# Designing a minibinder for a DUF433 protein

The target is a bacterial DUF433 domain-containing protein.

Target sequence: MPTVQRSIRIQEKTFREIEQIVRESGKEFSAVTNELLEEAVRMQRCSGIVFSEGTAGRRARIAGTGIEVWEVIGAYKSVNKDFNRLQKAYHWLTGQQLRSAVGYYRAYPEEIDRLIKQNEELTREDVHKRYPFLVRGSR

Starting binder sequence: SLKEVEDELVKYKVKLRDAKRNLESVLKNDPHNEEKKEFFGDEIEYFLSMVEILKEEKRELEQ

Predicted structure:
């Protein structure tokens, strides 16, 4: 991906907070900074969405929940993009929360489609492999 | 109906993913809490069973 170089001044307090993230993540300063800038831009464009560390990297999710955009969109597609049926599946979420996820998908469809494709549907075999302590011998 | 089975299937897939998320949180933040591990593990098993049942029902309705 092409990059552009520009010089900026960063307030000392902000710089130290970024350095803390660098230490905690083990990533390079430029990588952390680019992630933060990209996420900030996306959050400005897409209300109700935040980013957090997921199983396979940084993931967009509905603010105030643990629900990631890709899983909402997967459900949406599975009900033929019928918003009312989606709302029934997520009956505890507001319509605005669900529309935030749909709005993010409209802005960044390739990212979300990739995540849907990459995320395996959980099978019994997958669960037993990931959580072997759940396999119980009952006698 | 097929639509009702599809809606139920989505519901349990959502529940399954939530239970997995809760178990992962316990494993990371409170790994010696055997009660919580058992609780969320039981939820995962139950929701998996429901997903399996509903997938078969969907398959039958699509024939």
């Amino acid at each position: 991906m092409p990059t552009v170089q520009r010089s900026i001044r960063i307030q000392e307090k902000t710089f130290r907070e970024i350095e803390q993230i660098v230490r905690e993540s083990g990533k390079e300063f430029s990588a952390v900074t680019n992630e933060l800038l990209e996420e900030a831009v996306r959050m400005q464009r897409c209300s109700g969405i935040v980013f957090s560390e997921g199983t396979a990297g940084r993931r967009a999710r509905i603010a105030g929940t643990g629900i990631e955009v890709w899983e909402v969109i997967g459900a949406y597609k599975s009900v033929n993009k019928d918003f009312n049926r989606l709302q029934k599946a997520y009956h505890w979420l507001t319509g605005q929360q669900l529309r935030s996820a749909v709005g993010y998908y409209r802005a960044y469809p390739e990212e979300i489609d990739r995540l849907i494709k990459q995320n395996e549907e959980l099978t019994r075999e997958d669960v037993h492999k990931r959580y072997p302590f759940l396999v119980r011998g009952s006698r | 109906s097929l639509k009702e089975v599809e809606d139920e299937l989505v519901k349990y897939k959502v529940k399954l993913r939530d239970a997995k998320r809760n178990l992962e949180s316990v494993l990371k933040n409170d790994p010696h809490n055997e009660e919580k591990k058992e609780f969320f593990g039981d939820e995962i098993e139950y929701f998996l069973s429901m997903v399996e049942i509903l997938k078969e029902e969907k398959r039958e309705l699509e024939q």

All structures and outcomes here are computed predictions, not measurements, and real binding may differ.

## Variant 1: E24A

The binder's Glu24 rests against the target's Tyr131 and hydrogen-bonds to it. Does E24A improve predicted affinity?

No, predicted affinity drops sharply, and the starting sequence remains the working design. Ala24 makes no lasting contact, and links to target Glu121, Leu122 and Val127 disappear elsewhere. A methyl group is probably too short to hold Tyr131.

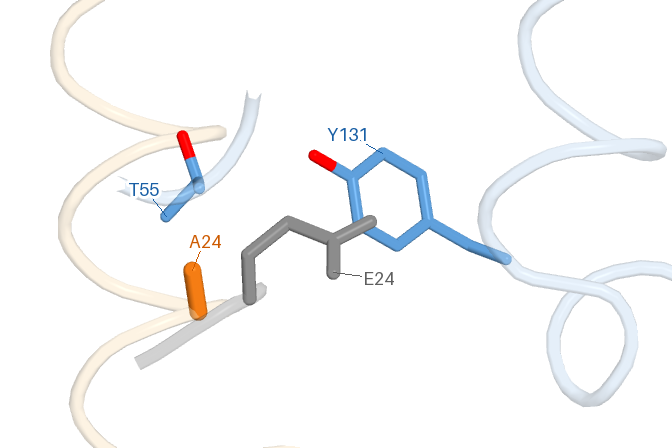
E24A beside target Thr55 and Tyr131, with the old side chain gray, the new one orange and target residues blue. Here and below, any dashes link polar atoms that lie close in one sampled model; the description keeps to bonds found in a majority of the models.

## Variant 2: R21K

Binder Arg21 lies against target Gly66, hydrogen-bonds to its backbone and forms a salt bridge with target Glu71. Is R21K predicted to bind better, worse or the same?

Worse, in the model. Lys21 only grazes Gly66, and binder Lys37 leaves target Phe133. Positive charge alone seems insufficient without arginine's reach and multiple hydrogen-bond donors.

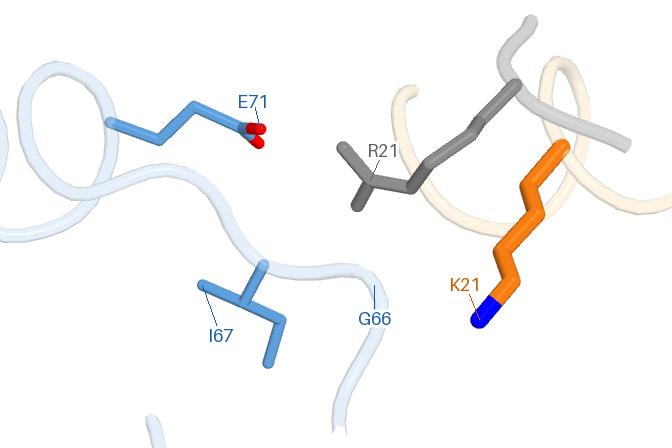
R21K beside target Gly66, Ile67 and Glu71.

## Variant 3: R21K and L23A

Binder Arg21 engages target Gly66 and Glu71, while binder Leu23 sits against target Tyr131 and Phe133. Would you agree that R21K with L23A improves predicted binding?

Disagree; predicted binding is worse. Lys21 again only brushes Gly66, Ala23 keeps just Tyr131, and the binder shifts position. Since R21K is unfavorable alone, the role of L23A is unclear.

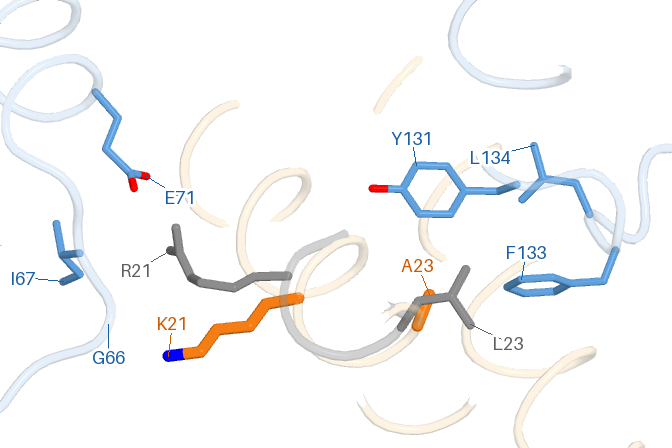
R21K and L23A with target Gly66, Glu71, Tyr131 and Phe133.

## Variant 4: L23A and E38N

Binder Leu23 touches target Tyr131 and Phe133, and binder Glu38 pairs with target Arg136. If L23A and E38N are introduced, does predicted binding go down?

Yes, it is predicted to drop. Ala23 still meets both rings, but neutral Asn38 loses the salt bridge, and other contacts rearrange. Either the lost charge or the smaller hydrophobic side chain could be responsible.

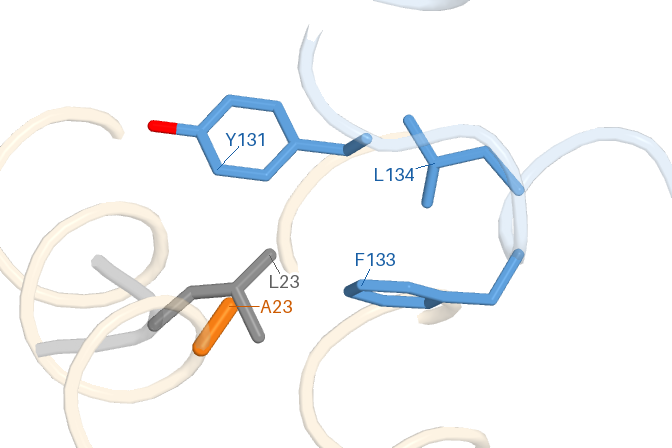
L23A beside target Tyr131, Phe133 and Leu134.

## Variant 5: L23F and E52A

Binder Leu23 contacts target Tyr131 and Phe133, and binder Glu52 forms a salt bridge with target Arg124. What is your call on L23F with E52A: keep, cut or indifferent?

Cut; predicted binding worsens greatly. The model cannot place the binder reliably, so no contacts can show whether the added bulk or the lost charge matters.

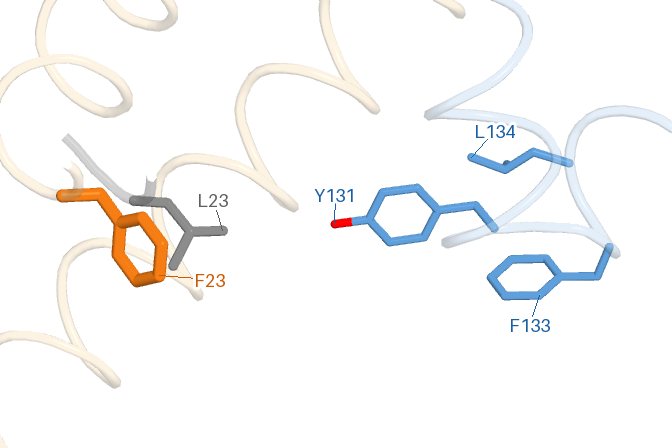
L23F with target Tyr131, Phe133 and Leu134.

## Variant 6: E24D and L48M

Binder Glu24 touches and hydrogen-bonds to target Tyr131, and binder Leu48 lies along target Thr123, Arg124 and Val127. Does E24D with L48M gain or lose predicted affinity?

It gains predicted affinity, and both substitutions enter the working design. Asp24 keeps the Tyr131 interactions and adds a salt bridge to target Arg130, while Met48 covers Arg124 and Val127. Binder Arg17 also picks up target Glu68, though contacts with target Glu121 and Leu122 vanish. The new salt bridges may explain the gain, but neither substitution can be credited alone.

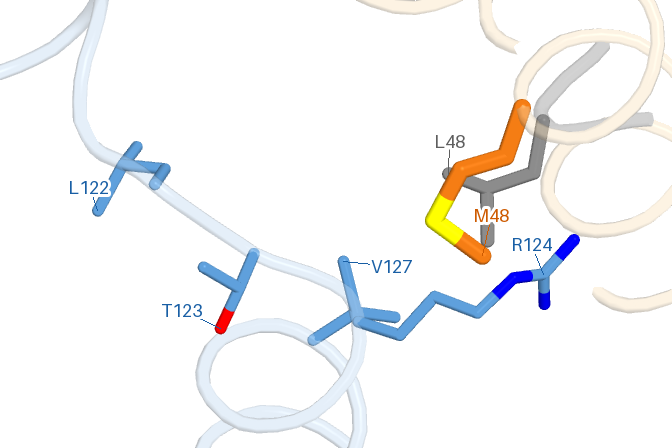
L48M beside target Leu122, Thr123, Arg124 and Val127.

## Variant 7: L23Y and L27W

Binder Leu23 and Leu27 both nestle against target Tyr131 and Phe133. Do L23Y and L27W improve predicted affinity?

No, it falls steeply in the model. Tyr23 retains only Tyr131, and Trp27 finds no stable partner. Large, rigid rings may fit this aromatic patch less well than leucines do.

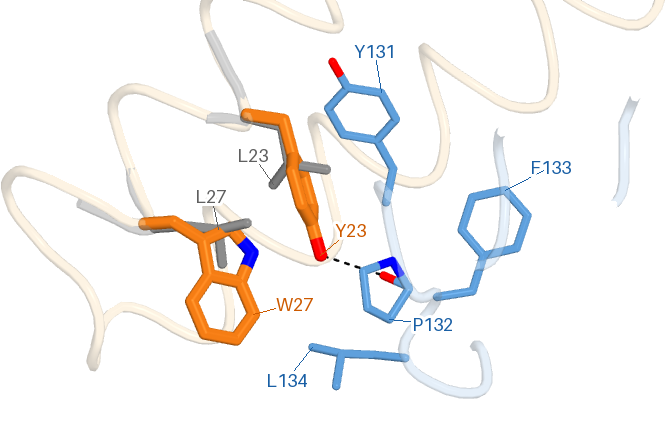
L23Y and L27W near target Tyr131, Pro132, Phe133 and Leu134.

## Variant 8: V14L and K37R

Binder Val14 sits against target Tyr90 and Trp92, while binder Lys37 now just skims target Phe133. Is V14L with K37R better, worse or the same as the working design?

Predicted binding is worse. Leu14 keeps both rings and adds target Ala89, while Arg37 makes no lasting contact. Binder Arg17 loses target Glu68 and Trp70, so the larger leucine may disturb its neighbors, although K37R could contribute.

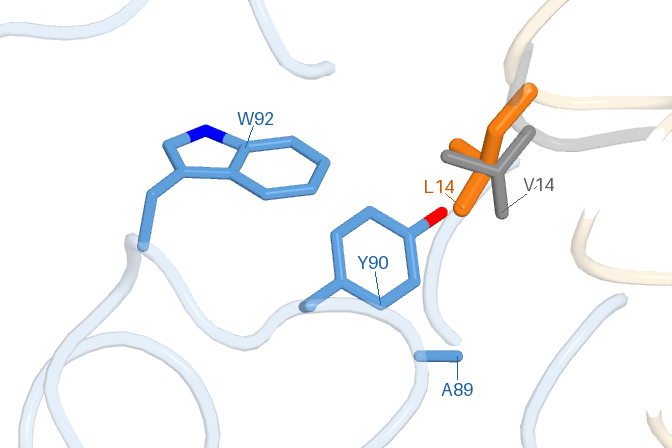
V14L beside target Ala89, Tyr90 and Trp92.

## Variant 9: D7N and G41A

Binder Asp7 forms a salt bridge with target Arg85, and binder Gly41 scarcely reaches target Leu134. Suppose someone claims that D7N with G41A improves predicted binding: agree or disagree?

Disagree; it is expected to bind worse. Ala41 settles against Leu134, but Asn7 offers Arg85 only a hydrogen bond. The lost charge pairing may outweigh the added packing.

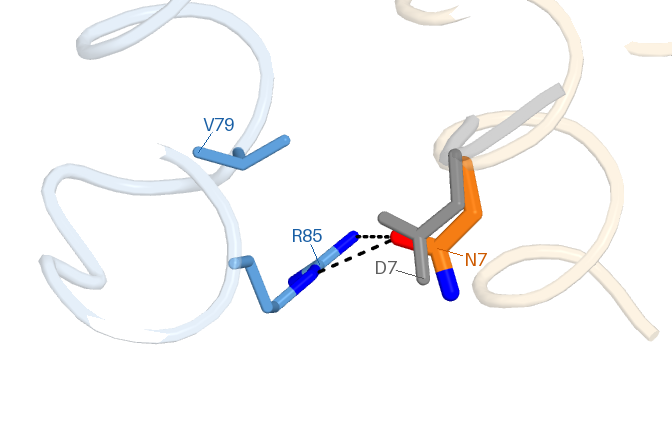
D7N beside target Val79 and Arg85.

## Variant 10: I44V

Binder Ile44 leans on target Tyr131. With I44V, does predicted binding go down?

No, it holds about steady in the model, and the working design keeps isoleucine. Val44 only grazes target Val127 and Leu134, suggesting that this position's contact with Tyr131 contributes little.

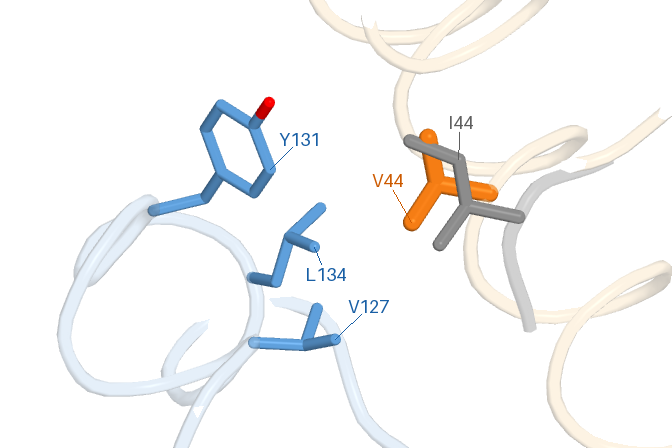
I44V near target Val127, Tyr131 and Leu134.

## Variant 11: D18Q

Binder Asp18 has no consistent contact with the target. Is D18Q one to keep, one to cut, or a matter of indifference?

Keep; predicted binding improves, and D18Q joins the working design. Gln18 has no consistent partner on the target either, so contacts do not explain the gain.

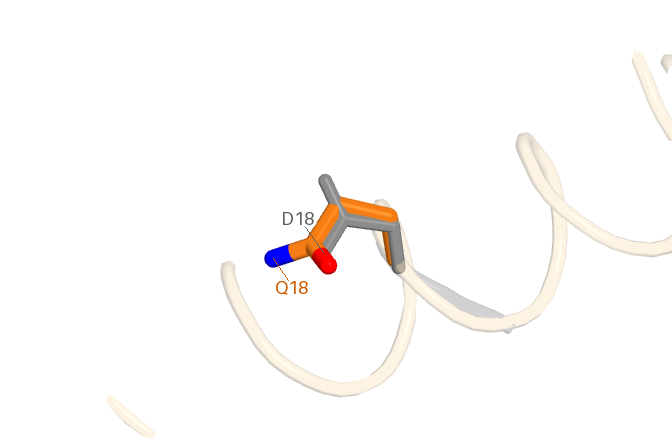
D18Q, with no target residue close enough to draw.

## Variant 12: D7E and R21N

Binder Asp7 pairs with target Arg85, while binder Arg21 lies over target Gly66 and Ile67 and pairs with Glu71. Does D7E with R21N gain or lose predicted affinity?

It loses a great deal of predicted affinity. Glu7 hardly meets Arg85, Asn21 merely brushes Gly66, and binder Arg17 leaves target Trp70. The broken salt bridges are a likely cause, though their effects cannot be separated.

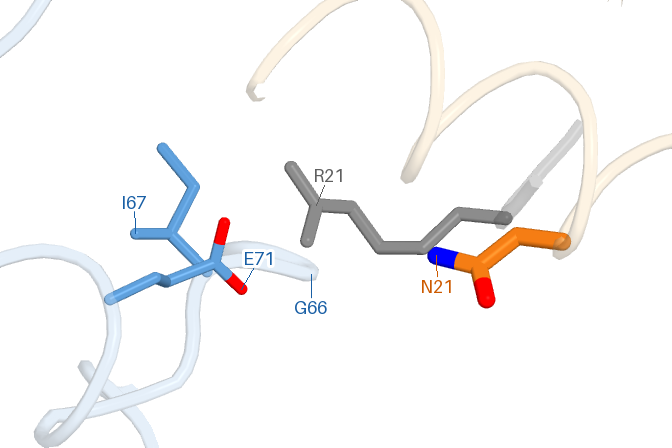
R21N beside target Gly66, Ile67 and Glu71.

## Variant 13: V14A and Y46E

Binder Val14 touches target Tyr90 and Trp92, whereas binder Tyr46 has no regular target partner. Do V14A and Y46E improve predicted affinity?

No, predicted affinity drops. Ala14 still meets both rings, Glu46 stays unengaged, and binder Glu45 loses its hydrogen bond to target His128. Alanine may fill the space beside the rings less completely.

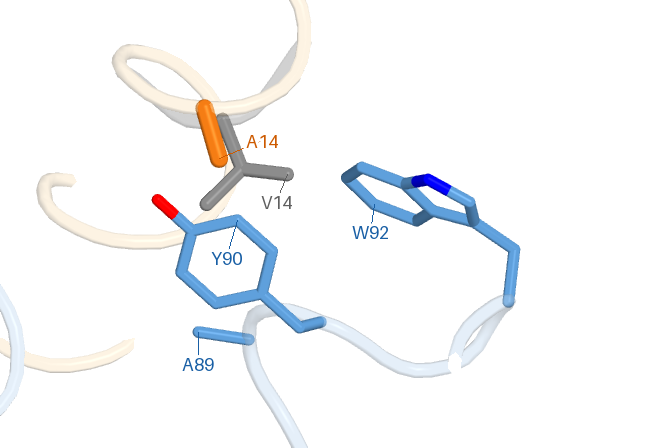
V14A beside target Ala89, Tyr90 and Trp92.

## Variant 14: K20R and D24Q

Binder Lys20 skims target Val127 and Tyr131, while binder Asp24 holds target Arg130 and Tyr131. Is K20R with D24Q better, worse or the same as the working design?

It is predicted to bind worse. Arg20 reaches target Leu122, but Gln24 keeps only the hydrogen bond to Tyr131. Losing the salt bridge and packing at position 24 plausibly hurts, although K20R is not tested alone.

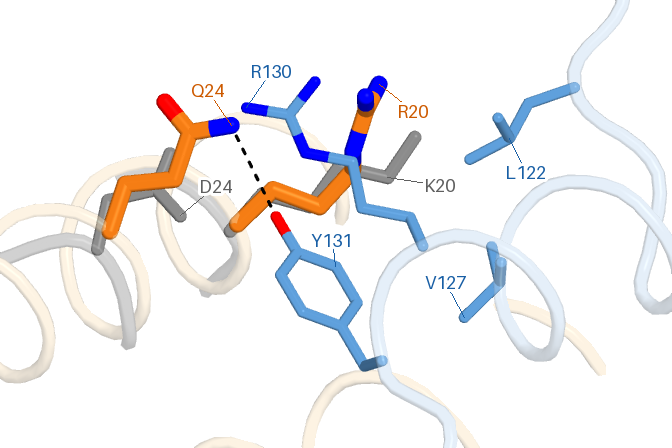
K20R and D24Q with target Leu122, Val127, Arg130 and Tyr131.

## Variant 15: V14A

Binder Val14 rests against target Tyr90 and Trp92. Would you agree that V14A alone improves predicted binding?

Disagree; predicted binding is far worse. Ala14 keeps both contacts, but binder Val10 and Lys11 now meet target Ala89, and binder Glu45 again loses target His128. The smaller side chain may let the binder settle differently. The milder loss in variant 13 hints that Y46E partly compensates, for no evident reason.

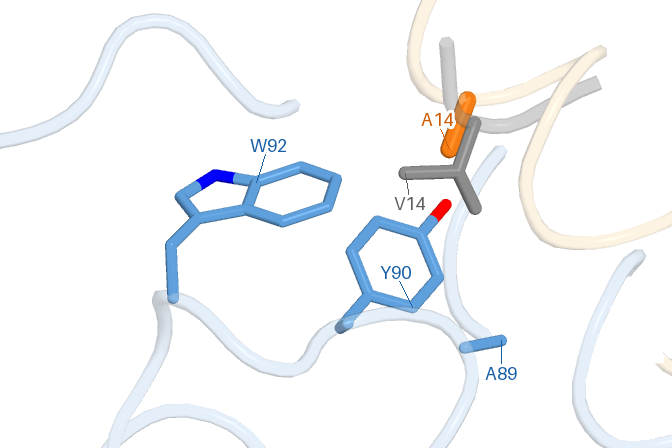
V14A with target Ala89, Tyr90 and Trp92.

## Variant 16: R17D and E52Y

Binder Arg17 pairs with target Glu68 and Glu71 and lies against Trp70, while binder Glu52 pairs with target Arg124. If R17D and E52Y are introduced, does predicted binding go down?

Yes, the predicted drop is large. Asp17 puts a negative charge beside Glu71, and Tyr52 has no lasting contact. Repulsion and lost salt bridges probably act together.

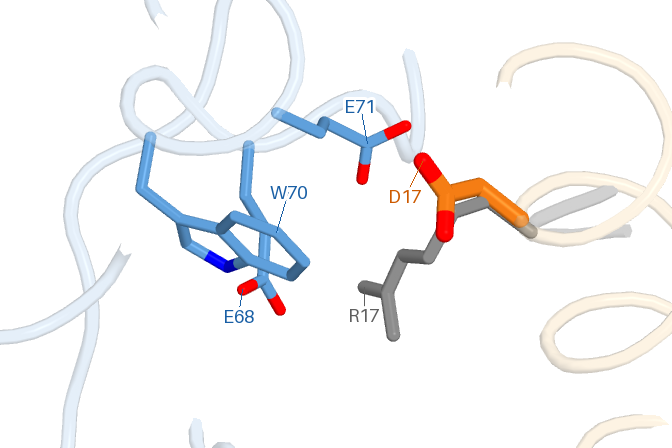
R17D beside target Glu68, Trp70 and Glu71.

## Variant 17: K11M

Binder Lys11 makes no persistent target contact. What is your call on K11M: keep, cut or indifferent?

Cut; predicted binding worsens. Met11 is likewise unengaged. The hydrogen bond from binder Glu45 to target His128 disappears, but the contacts do not reveal why.

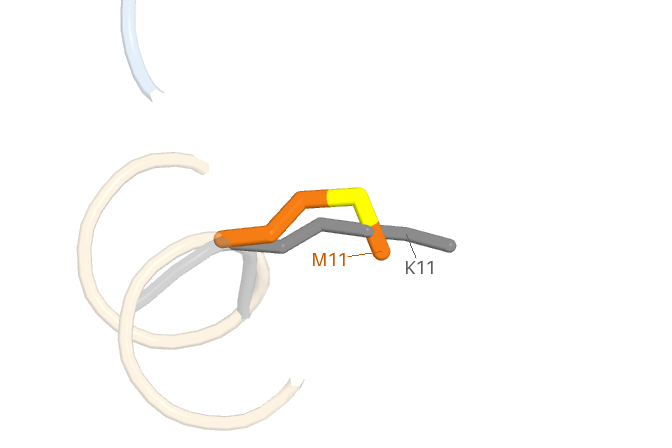
K11M, with no target residue near enough to show.

## Variant 18: R21A

Binder Arg21 covers target Gly66 and Ile67 and forms a salt bridge with Glu71. Does R21A gain or lose predicted affinity?

It loses heavily in the prediction. Ala21 retains none of those contacts, and binder Glu45 releases target His128. As with lysine and asparagine here, the result suggests a need for arginine's combination of length and charge.

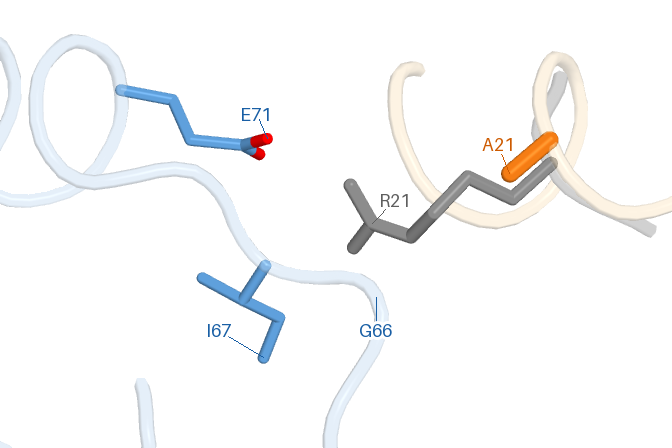
R21A beside target Gly66, Ile67 and Glu71.

## Variant 19: D7Y

Binder Asp7 forms a salt bridge with target Arg85. Does D7Y improve predicted affinity?

No, predicted affinity drops sharply. Tyr7 lies against Arg85, which now pairs with binder Glu4 instead of Glu6. An uncharged ring appears to be a poor replacement for the compact acid.

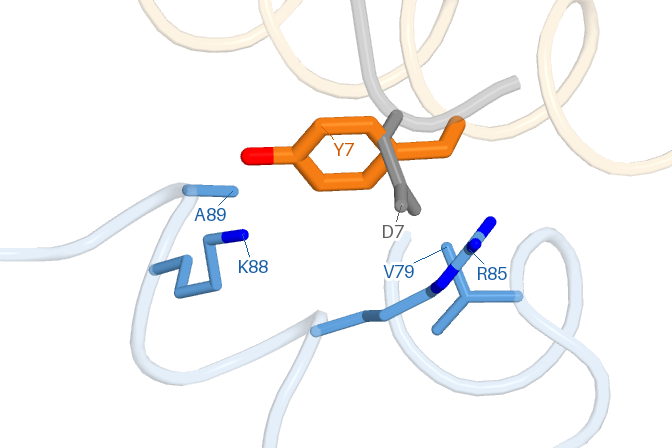
D7Y near target Val79, Arg85, Lys88 and Ala89.

## The final design and what the target favors

The best design overall is variant 11, which carries D18Q, E24D and L48M. It is predicted to bind far better than the starting design, with a confidently modelled interface.

Final binder sequence: SLKEVEDELVKYKVKLRQAKRNLDSVLKNDPHNEEKKEFFGDEIEYFMSMVEILKEEKRELEQ

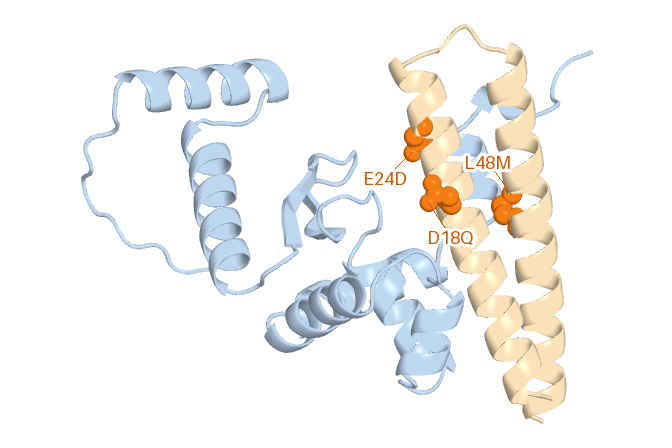
The final complex, with the target pale blue, the binder pale orange and side chains that differ from the start as orange spheres.

On the binder's first helix, the predictions favor matched charges with the appropriate reach: Asp7 for target Arg85, Arg17 for target Glu68 and Glu71, Arg21 for target Glu71 and the Gly66 loop, and Asp24 for target Arg130 and Tyr131. They also favor moderately sized aliphatic side chains against aromatic rings, with binder Val14 at target Tyr90 and Trp92, and binder Leu23 and Leu27 at target Tyr131 and Phe133. Glutamine is preferred to aspartate at binder position 18.

On the second helix, the favored design surrounds target Arg124 with binder Glu45, Met48, Ser49 and Glu52, while position 44 tolerates valine. The evidence for binder positions 17, 23, 27, 48 and 52, and for aspartate at 24, comes only from paired substitutions and is less certain.

The predictions argue against replacing the binder's Arg21, even with lysine, shrinking position 14 or 24 to alanine, removing or reversing paired charges, and putting bulky aromatics at positions 7, 23 or 27.